# Editing a nanobody against the GntR-family regulator YhcF

The target is the DNA-binding transcriptional regulator YhcF from Actinomycetes: MFDGPEPIYIQIAEYLRREVLSEALGPGDQVMSTTQFATSYRINPATAAKAFTILVDEGVLEKRRGLGMFVTEGARHRLLEQRRAAFFTDRLDPVLAEARSLGLDPQTLIDHIRKGGAP

The starting nanobody, numbered sequentially along its chain: EVQLQASGGGLVQPGGSLRLSCAASGITSGIAYMSWYRQAPGKQREVVATIFSGGFTMYQDSVEGRFTISRDMAKNTVYLQMNSLKPEDTAVYFCNASEEGDPVTSYWGQGTQVTVSS

The predicted pose of the binder on its target:
Amino acid sequence: MFDGPEPIYIQIAEYLRREVLSEALGPGDQVMSTTQFATSYRINPATAAKAFTILVDEGVLEKRRGLGMFVTEGARHRLLEQRRAAFFTDRLDPVLAEARSLGLDPQTLIDHIRKGGAP
Amino acid sequence: EVQLQASGGGLVQPGGSLRLSCAASGITSGIAYMSWYRQAPGKQREVVATIFSGGFTMYQDSVEGRFTISRDMAKNTVYLQMNSLKPEDTAVYFCNASEEGDPVTSYWGQGTQVTVSS
Repeated sequence: MFDGPEPIYIQIAEYLRREVLSEALGPGDQVMSTTQFATSYRINPATAAKAFTILVDEGVLEKRRGLGMFVTEGARHRLLEQRRAAFFTDRLDPVLAEARSLGLDPQTLIDHIRKGGAP
Repeated sequence: EVQLQASGGGLVQPGGSLRLSCAASGITSGIAYMSWYRQAPGKQREVVATIFSGGFTMYQDSVEGRFTISRDMAKNTVYLQMNSLKPEDTAVYFCNASEEGDPVTSYWGQGTQVTVSS
């Protein structure tokens, strides 16, 4: 059972996104079916289907009738663009707000990045 | 960096059992999930079973009811108990992990051969 604060269908979707981002699932790979999720995890089939629908709408998965769900050609690229677009808002800005509340001046943060944070 | 050590493969008769182990080291941001994959000669690698940090498990249809994935949190080790083995389970088995803070890197152990003779 998924026990995170997010709804189960969001957790399932994130699992599949990570599989694609890490190239554990590549273009044309078949993923576990909705039936597999419902049977193995004892989740509502509609919940599993909702997770797959999200990924189909995002262009990450495509349904091949009679065969199941498959990773699309551009899946990884779309996911990377999505994470890059949200990086500042979702990851960096909250950290900078905390740094401000702790009294860290911007130059201290810049110096830290230059010493060892460069990508 | 995360390193994975898989073991436990071997030769077994149809209907027999094997237990695979995958020990993880070098974890810095936690493990989001760990999976077992397998690859038979001439076939694509396929996911067999996955266990999440919260204990949720998922299985490929062909192994459900026969294989059980479990973990020992203290040892950072996952296991795949394979019962009622069939010749079609013959493959090299690989363990795989996703680290919480690094979603773009897939960590893989060396393969361990499982052979089910007919």

All structures and outcomes here come from computed predictions, not from measurements.

## Tyrosine 59 to asparagine, proline 103 to isoleucine, valine 104 to leucine

How do one CDR2 edit and two in CDR3 fare? The calculation strongly disfavors them, and no reliable pose emerges. In the parent sequence, Tyr59 only grazes the target, while Pro103 rests on the target's Arg18 and Arg83, and Val104 on its Leu21. Losing proline's rigidity may unsettle that loop.

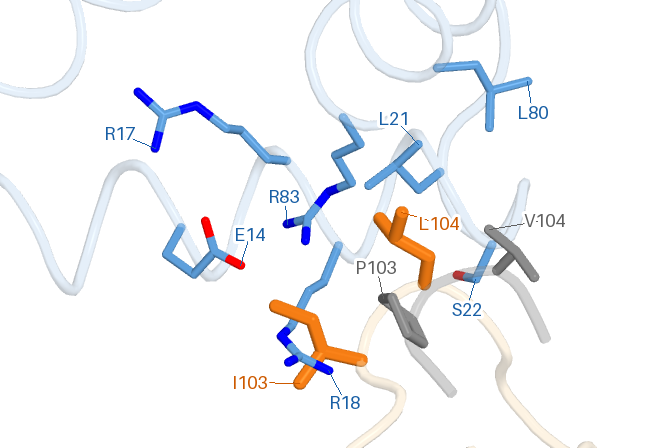
Proline 103 to isoleucine and valine 104 to leucine, overlaid on the parent pose near target Arg18, Leu21 and Arg83, with old side chains gray, new ones orange and target residues blue. Only one of the repeated predictions is pictured each time, with dashes for its possible hydrogen bonds; the text goes by what most predictions agree on, which may be fewer bonds.

## Glycine 54 to serine, glycine 101 to tyrosine, serine 106 to alanine

What if two loop glycines gain side chains and a serine shrinks? This design is superior by the score and becomes the parent sequence. CDR3's Tyr101 packs against the target's Arg91, where glycine had no stable contact. Ser54 finds no lasting partner, Ala106 only brushes target Ser22, and Phe56 leaves target Met1. An aromatic ring against arginine is a plausible gain, though no edit is tested alone.

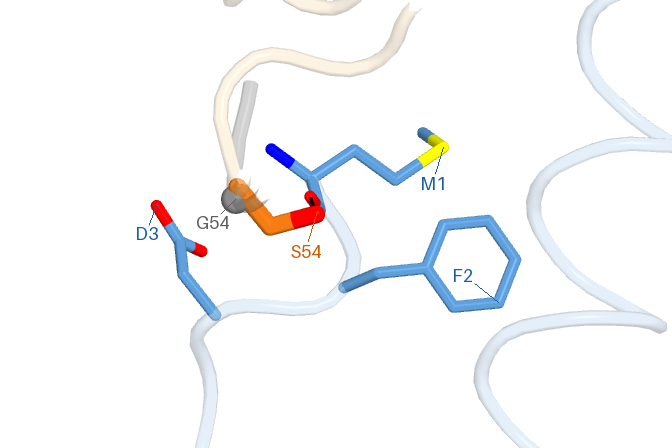
Glycine 54 to serine, beside target Met1, Phe2 and Asp3.

## Phenylalanine 52 to valine, serine 53 to leucine

Does CDR2 accept two aliphatic side chains? The design is far inferior by the score, with no dependable pose. Ser53 had no regular partner, but Phe52 lay against the target's Tyr15, a contact valine is probably too short to keep.

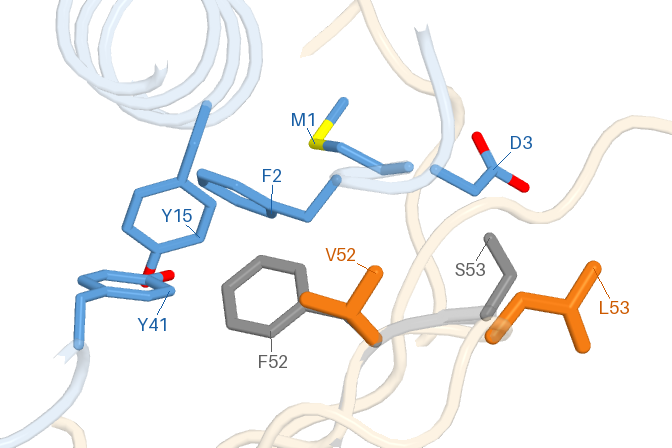
Phenylalanine 52 to valine and serine 53 to leucine, overlaid on the parent pose near target Phe2 and Tyr15.

## Serine 54 to phenylalanine, threonine 105 to serine

What about a ring in CDR2 and a trim in CDR3? The pair is heavily disfavored by the calculation. Phe54 gains packing on the target's Gln11, and residue 105 skims target Ser22 as before. These contacts do not explain the drop.

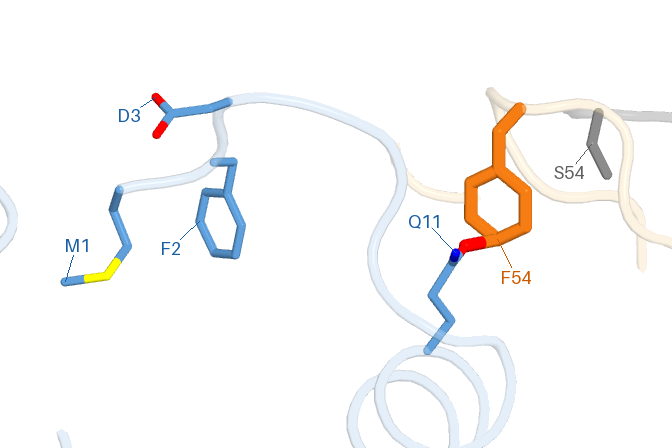
Serine 54 to phenylalanine, near target Asp3 and Gln11.

## Tyrosine 33 to phenylalanine, phenylalanine 52 to isoleucine, serine 53 to arginine

What happens when CDR1 and CDR2 change together? The result is inferior by the score, and the nanobody docks differently. Tyr33 had packed on the target's Tyr15 and Arg18 and hydrogen-bonded to its Glu19. Phe33, lacking the hydroxyl, sits on target Pro45 and Ala46. Ile52 meets target Thr35 and Pro45, and Arg53 has no stable partner. The old residues may have anchored the original pose.

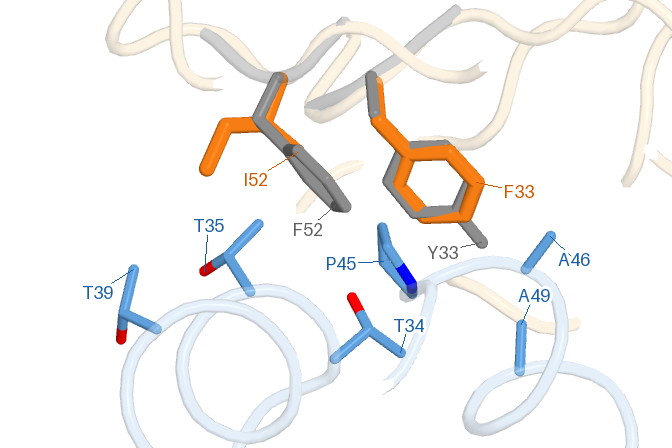
Tyrosine 33 to phenylalanine and phenylalanine 52 to isoleucine, with the old binder overlaid on the new pose near target Thr35, Pro45 and Ala46.

## Alanine 32 to aspartate, tyrosine 33 to phenylalanine, proline 103 to alanine

How does the target respond to three edits around its Arg18? The calculation disfavors them by a wide margin and gives no trustworthy pose. Aspartate could in principle pair with that arginine, but the design also removes Tyr33's hydroxyl and the proline ring that touched target Arg18, Leu21 and Arg83.

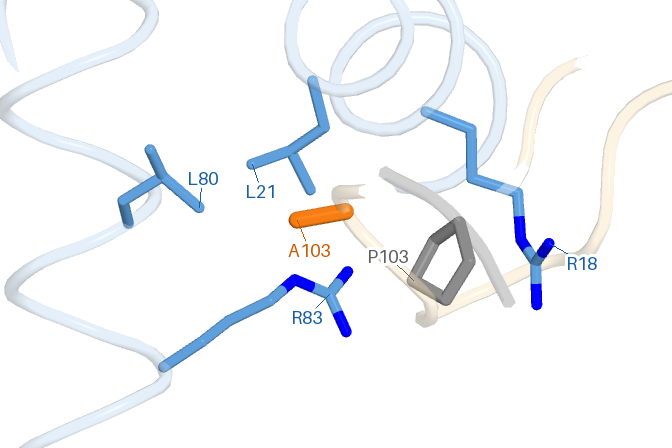
Proline 103 to alanine, overlaid on the parent pose near target Arg18, Leu21 and Arg83.

## Phenylalanine 52 to valine, serine 53 to phenylalanine, methionine 58 to glutamine

Can CDR2 shift its ring along and take a polar residue? This design is much inferior by the score, and its placement is uncertain. Met58 lay among the target's Tyr15, Phe37 and Tyr41, an aromatic patch that probably suits glutamine less. The ring facing target Tyr15 from position 52 is also gone.

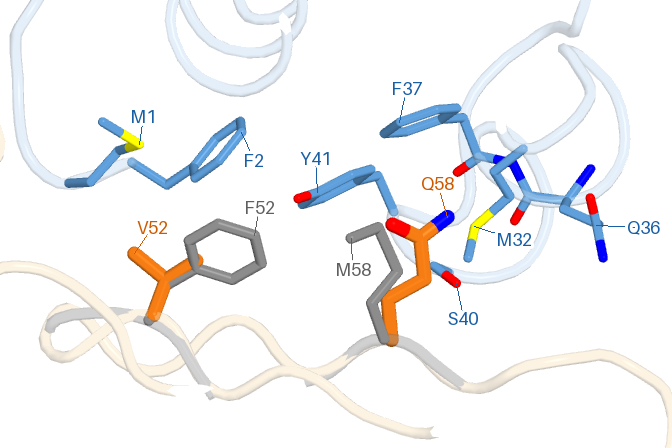
Methionine 58 to glutamine and phenylalanine 52 to valine, overlaid on the parent pose near target Phe2, Phe37 and Tyr41.

## Tyrosine 33 to isoleucine, tyrosine 59 to tryptophan

What comes of replacing two tyrosines? The calculation strongly disfavors it, with no convincing pose. Isoleucine cannot make Tyr33's hydrogen bond to the target's Glu19. Tyr59 only grazed target Ser40, so tryptophan's part is unclear.

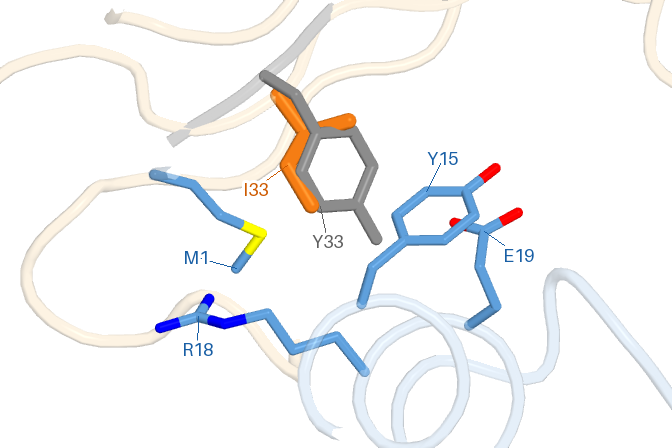
Tyrosine 33 to isoleucine, overlaid on the parent pose near target Tyr15, Arg18 and Glu19.

## Serine 53 to glycine, serine 54 to arginine, glutamate 99 to arginine

How does added positive charge fare? It is inferior by the score. Arg54 packs on the target's Asp3 and hydrogen-bonds to its backbone, while Gly53 stays unengaged. Arg99 keeps glutamate's backbone hydrogen bond to target Arg18. The contacts show no clear cause, though like charges at Arg99 and that arginine may repel.

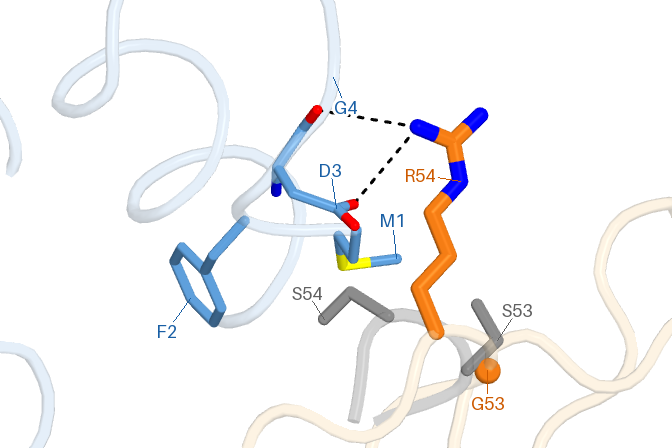
Serine 54 to arginine and serine 53 to glycine, beside target Met1 to Gly4.

## Alanine 32 to proline, serine 54 to leucine, proline 103 to valine

What if CDR1 gains a proline, CDR3 loses one and CDR2 takes a leucine? The design is sharply disfavored by the calculation and has no reliable pose. Ala32 and Pro103 both touched the target's Arg18, so altered backbone preferences could disturb that contact from two sides.

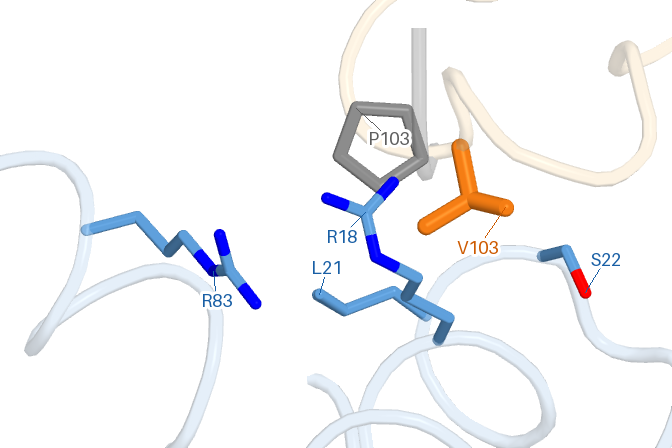
Proline 103 to valine, near target Arg18, Leu21 and Arg83.

## Tyrosine 33 to arginine, methionine 58 to phenylalanine

Do these edits suit the target's acidic Glu19 and its aromatic patch? By the score they are far inferior, and no pose is credible. The pairings sound reasonable, but arginine lacks Tyr33's aromatic ring, and phenylalanine may not fit where flexible Met58 did.

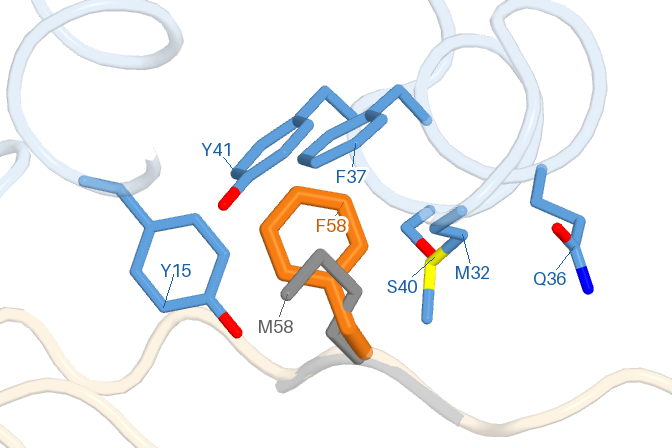
Methionine 58 to phenylalanine, overlaid on the parent pose near target Tyr15, Phe37 and Tyr41.

## Phenylalanine 52 to methionine, valine 104 to aspartate

What follows from changing two hydrophobic contacts? The calculation heavily disfavors the design and cannot place it with confidence. The ring against the target's Tyr15 disappears, and a charge replaces the valine on its Leu21. Either could be costly.

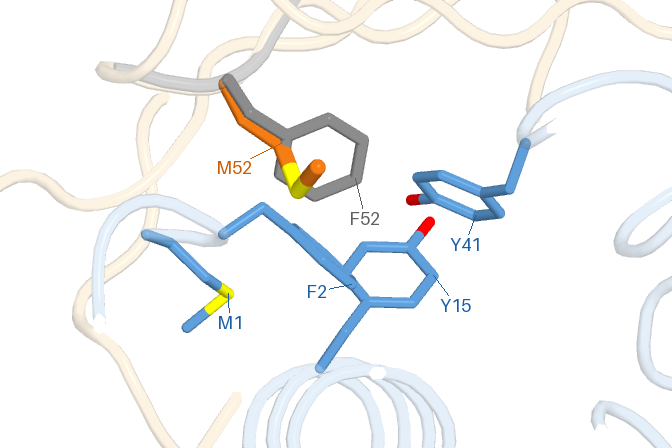
Phenylalanine 52 to methionine, overlaid on the parent pose near target Phe2 and Tyr15.

## Tyrosine 33 to methionine, methionine 58 to histidine

How does this pair do around the target's Tyr15? It is greatly inferior by the score, without a dependable pose. Methionine cannot replace Tyr33's hydrogen bond to target Glu19, and histidine brings polarity to the aromatic patch.

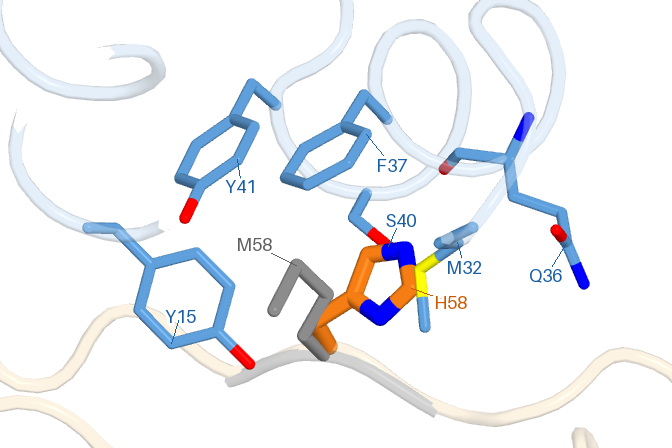
Methionine 58 to histidine, overlaid on the parent pose near target Tyr15, Phe37 and Tyr41.

## Serine 98 to histidine, tyrosine 101 to tryptophan

What do two larger CDR3 side chains do? They are favored by the calculation, and this design becomes the parent sequence. Ser98 hydrogen-bonded to the target's Arg18, whereas His98 bonds to its Glu19. Trp101 offers target Arg91 a broader ring. Framework Arg45 gains a hydrogen bond to the backbone of target Glu23, while Val104 leaves target Leu21. Either edit may account for the gain.

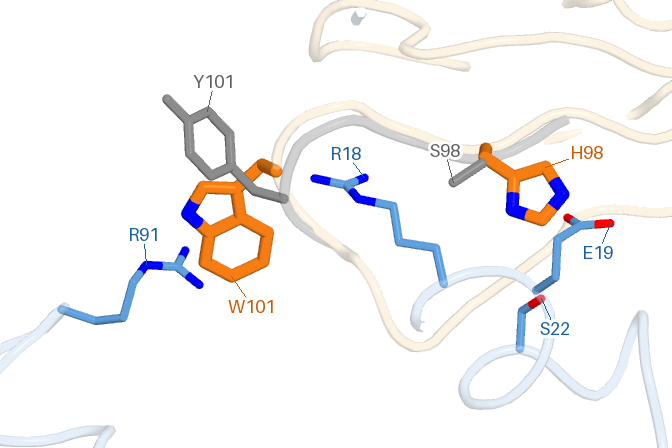
Serine 98 to histidine and tyrosine 101 to tryptophan, near target Arg18, Glu19 and Arg91.

## Tyrosine 33 to methionine, phenylalanine 52 to leucine

Can nonaromatic side chains stand in for these rings? The design is inferior by the score. Both still touch the target's Tyr15, but Met33 loses the bond to its Glu19, and Leu52 trades its Met1 and Phe2 for Gln11. Ser54, which bonds to target Met1 in the current parent sequence, also shifts to Gln11. Hydrophobicity alone seems insufficient here.

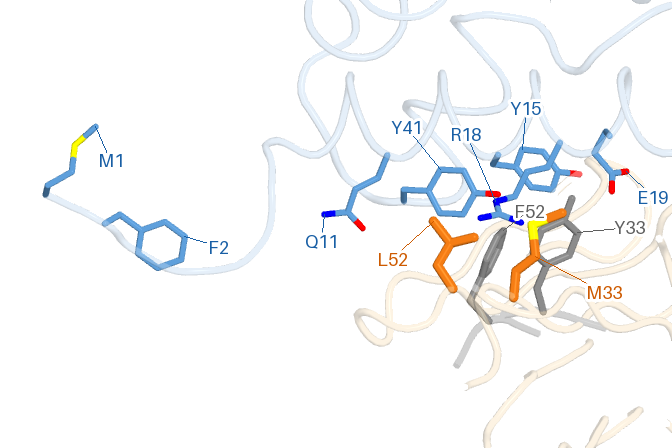
Tyrosine 33 to methionine and phenylalanine 52 to leucine, near target Gln11, Tyr15 and Glu19.

## Threonine 50 to serine, phenylalanine 52 to threonine, phenylalanine 56 to tryptophan

What if CDR2's bulk is redistributed? The calculation strongly disfavors this, leaving the pose unresolved. Thr50 was peripheral, but threonine at 52 probably cannot span the target's Met1, Phe2 and Tyr15. Trp56 may also crowd target Phe2 and Tyr41.

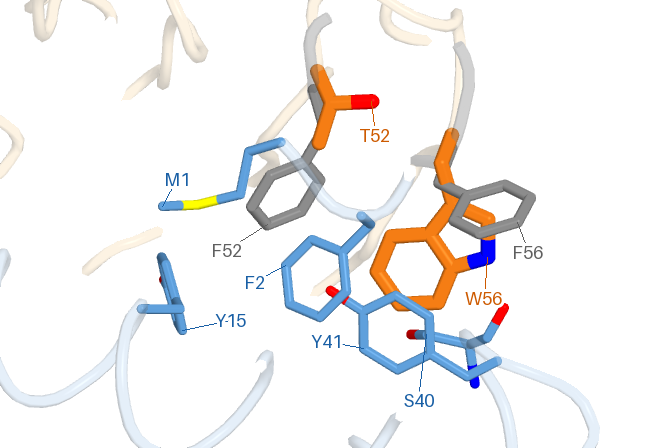
Phenylalanine 52 to threonine and phenylalanine 56 to tryptophan, overlaid on the parent pose near target Phe2, Tyr15 and Tyr41.

## Serine 54 to lysine, tyrosine 59 to glycine

How does CDR2 fare with one side chain lengthened and another removed? It is inferior by the score. Lys54 touches the target's Asp3 but loses serine's hydrogen bonds to the backbone of its Met1. Gly59 gains a backbone bond to target Tyr41, which apparently does not offset this and the contacts lost by binder Arg45, Asp61 and Pro103.

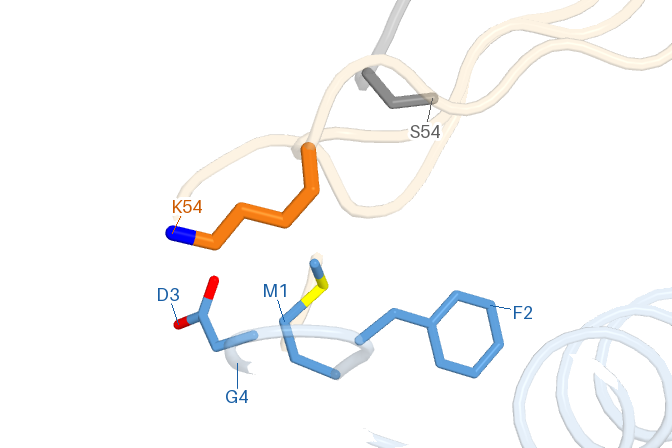
Serine 54 to lysine, beside target Met1, Phe2 and Asp3.

## Tyrosine 59 to phenylalanine, asparagine 96 to glycine

What about two residues at the edge of the interface? The design is heavily disfavored by the calculation, with no reliable pose. Tyr59 only skimmed the target's Met32, Gln36 and Ser40, and Asn96 its Ala24, so lost contacts explain little. Glycine might loosen the base of CDR3.

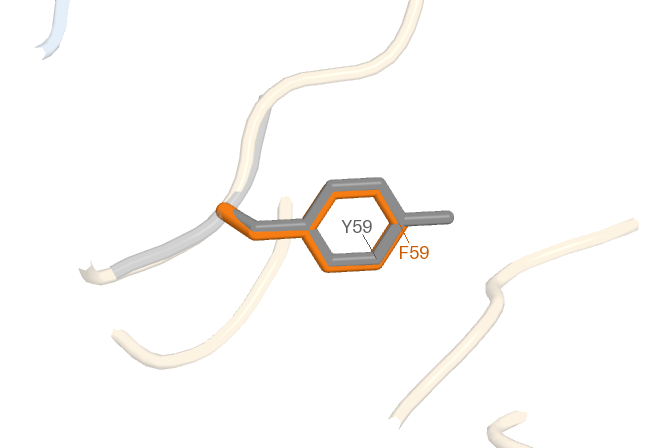
Tyrosine 59 to phenylalanine, overlaid on the parent pose, with no target residue close enough to draw.

## The final design and what the target wants

The best design overall carries Ser54, His98, Trp101 and Ala106. It is far superior to the start by the score, and its predicted interface is moderately confident.

Its sequence is: EVQLQASGGGLVQPGGSLRLSCAASGITSGIAYMSWYRQAPGKQREVVATIFSSGFTMYQDSVEGRFTISRDMAKNTVYLQMNSLKPEDTAVYFCNAHEEWDPVTAYWGQGTQVTVSS

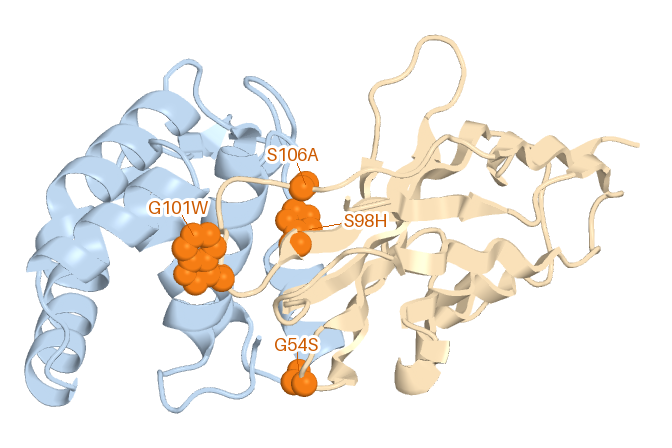
The final complex, with the target pale blue, the binder pale orange and side chains that differ from the start as orange spheres.

Since edits always came in groups, each position's preference is an inference. The predictions favor hydrogen-bond donors around the target's Glu19, supplied by binder Tyr33, Tyr37 and His98. They favor aromatic Phe52 and Phe56 and flexible, nonpolar Met58 against the patch formed by target Met1, Phe2, Tyr15, Phe37 and Tyr41, with a small serine at 54 beside the target's first residues. In CDR3, they favor a large ring at 101 against target Arg91, and proline at 103 against target Arg18 and Arg83.

The calculation disfavors every design that replaces binder Tyr33, Phe52, Met58 or Pro103, or puts a bulky residue at 54. The same holds for designs that alter Tyr59, so even a residue with little target contact is not necessarily free to change.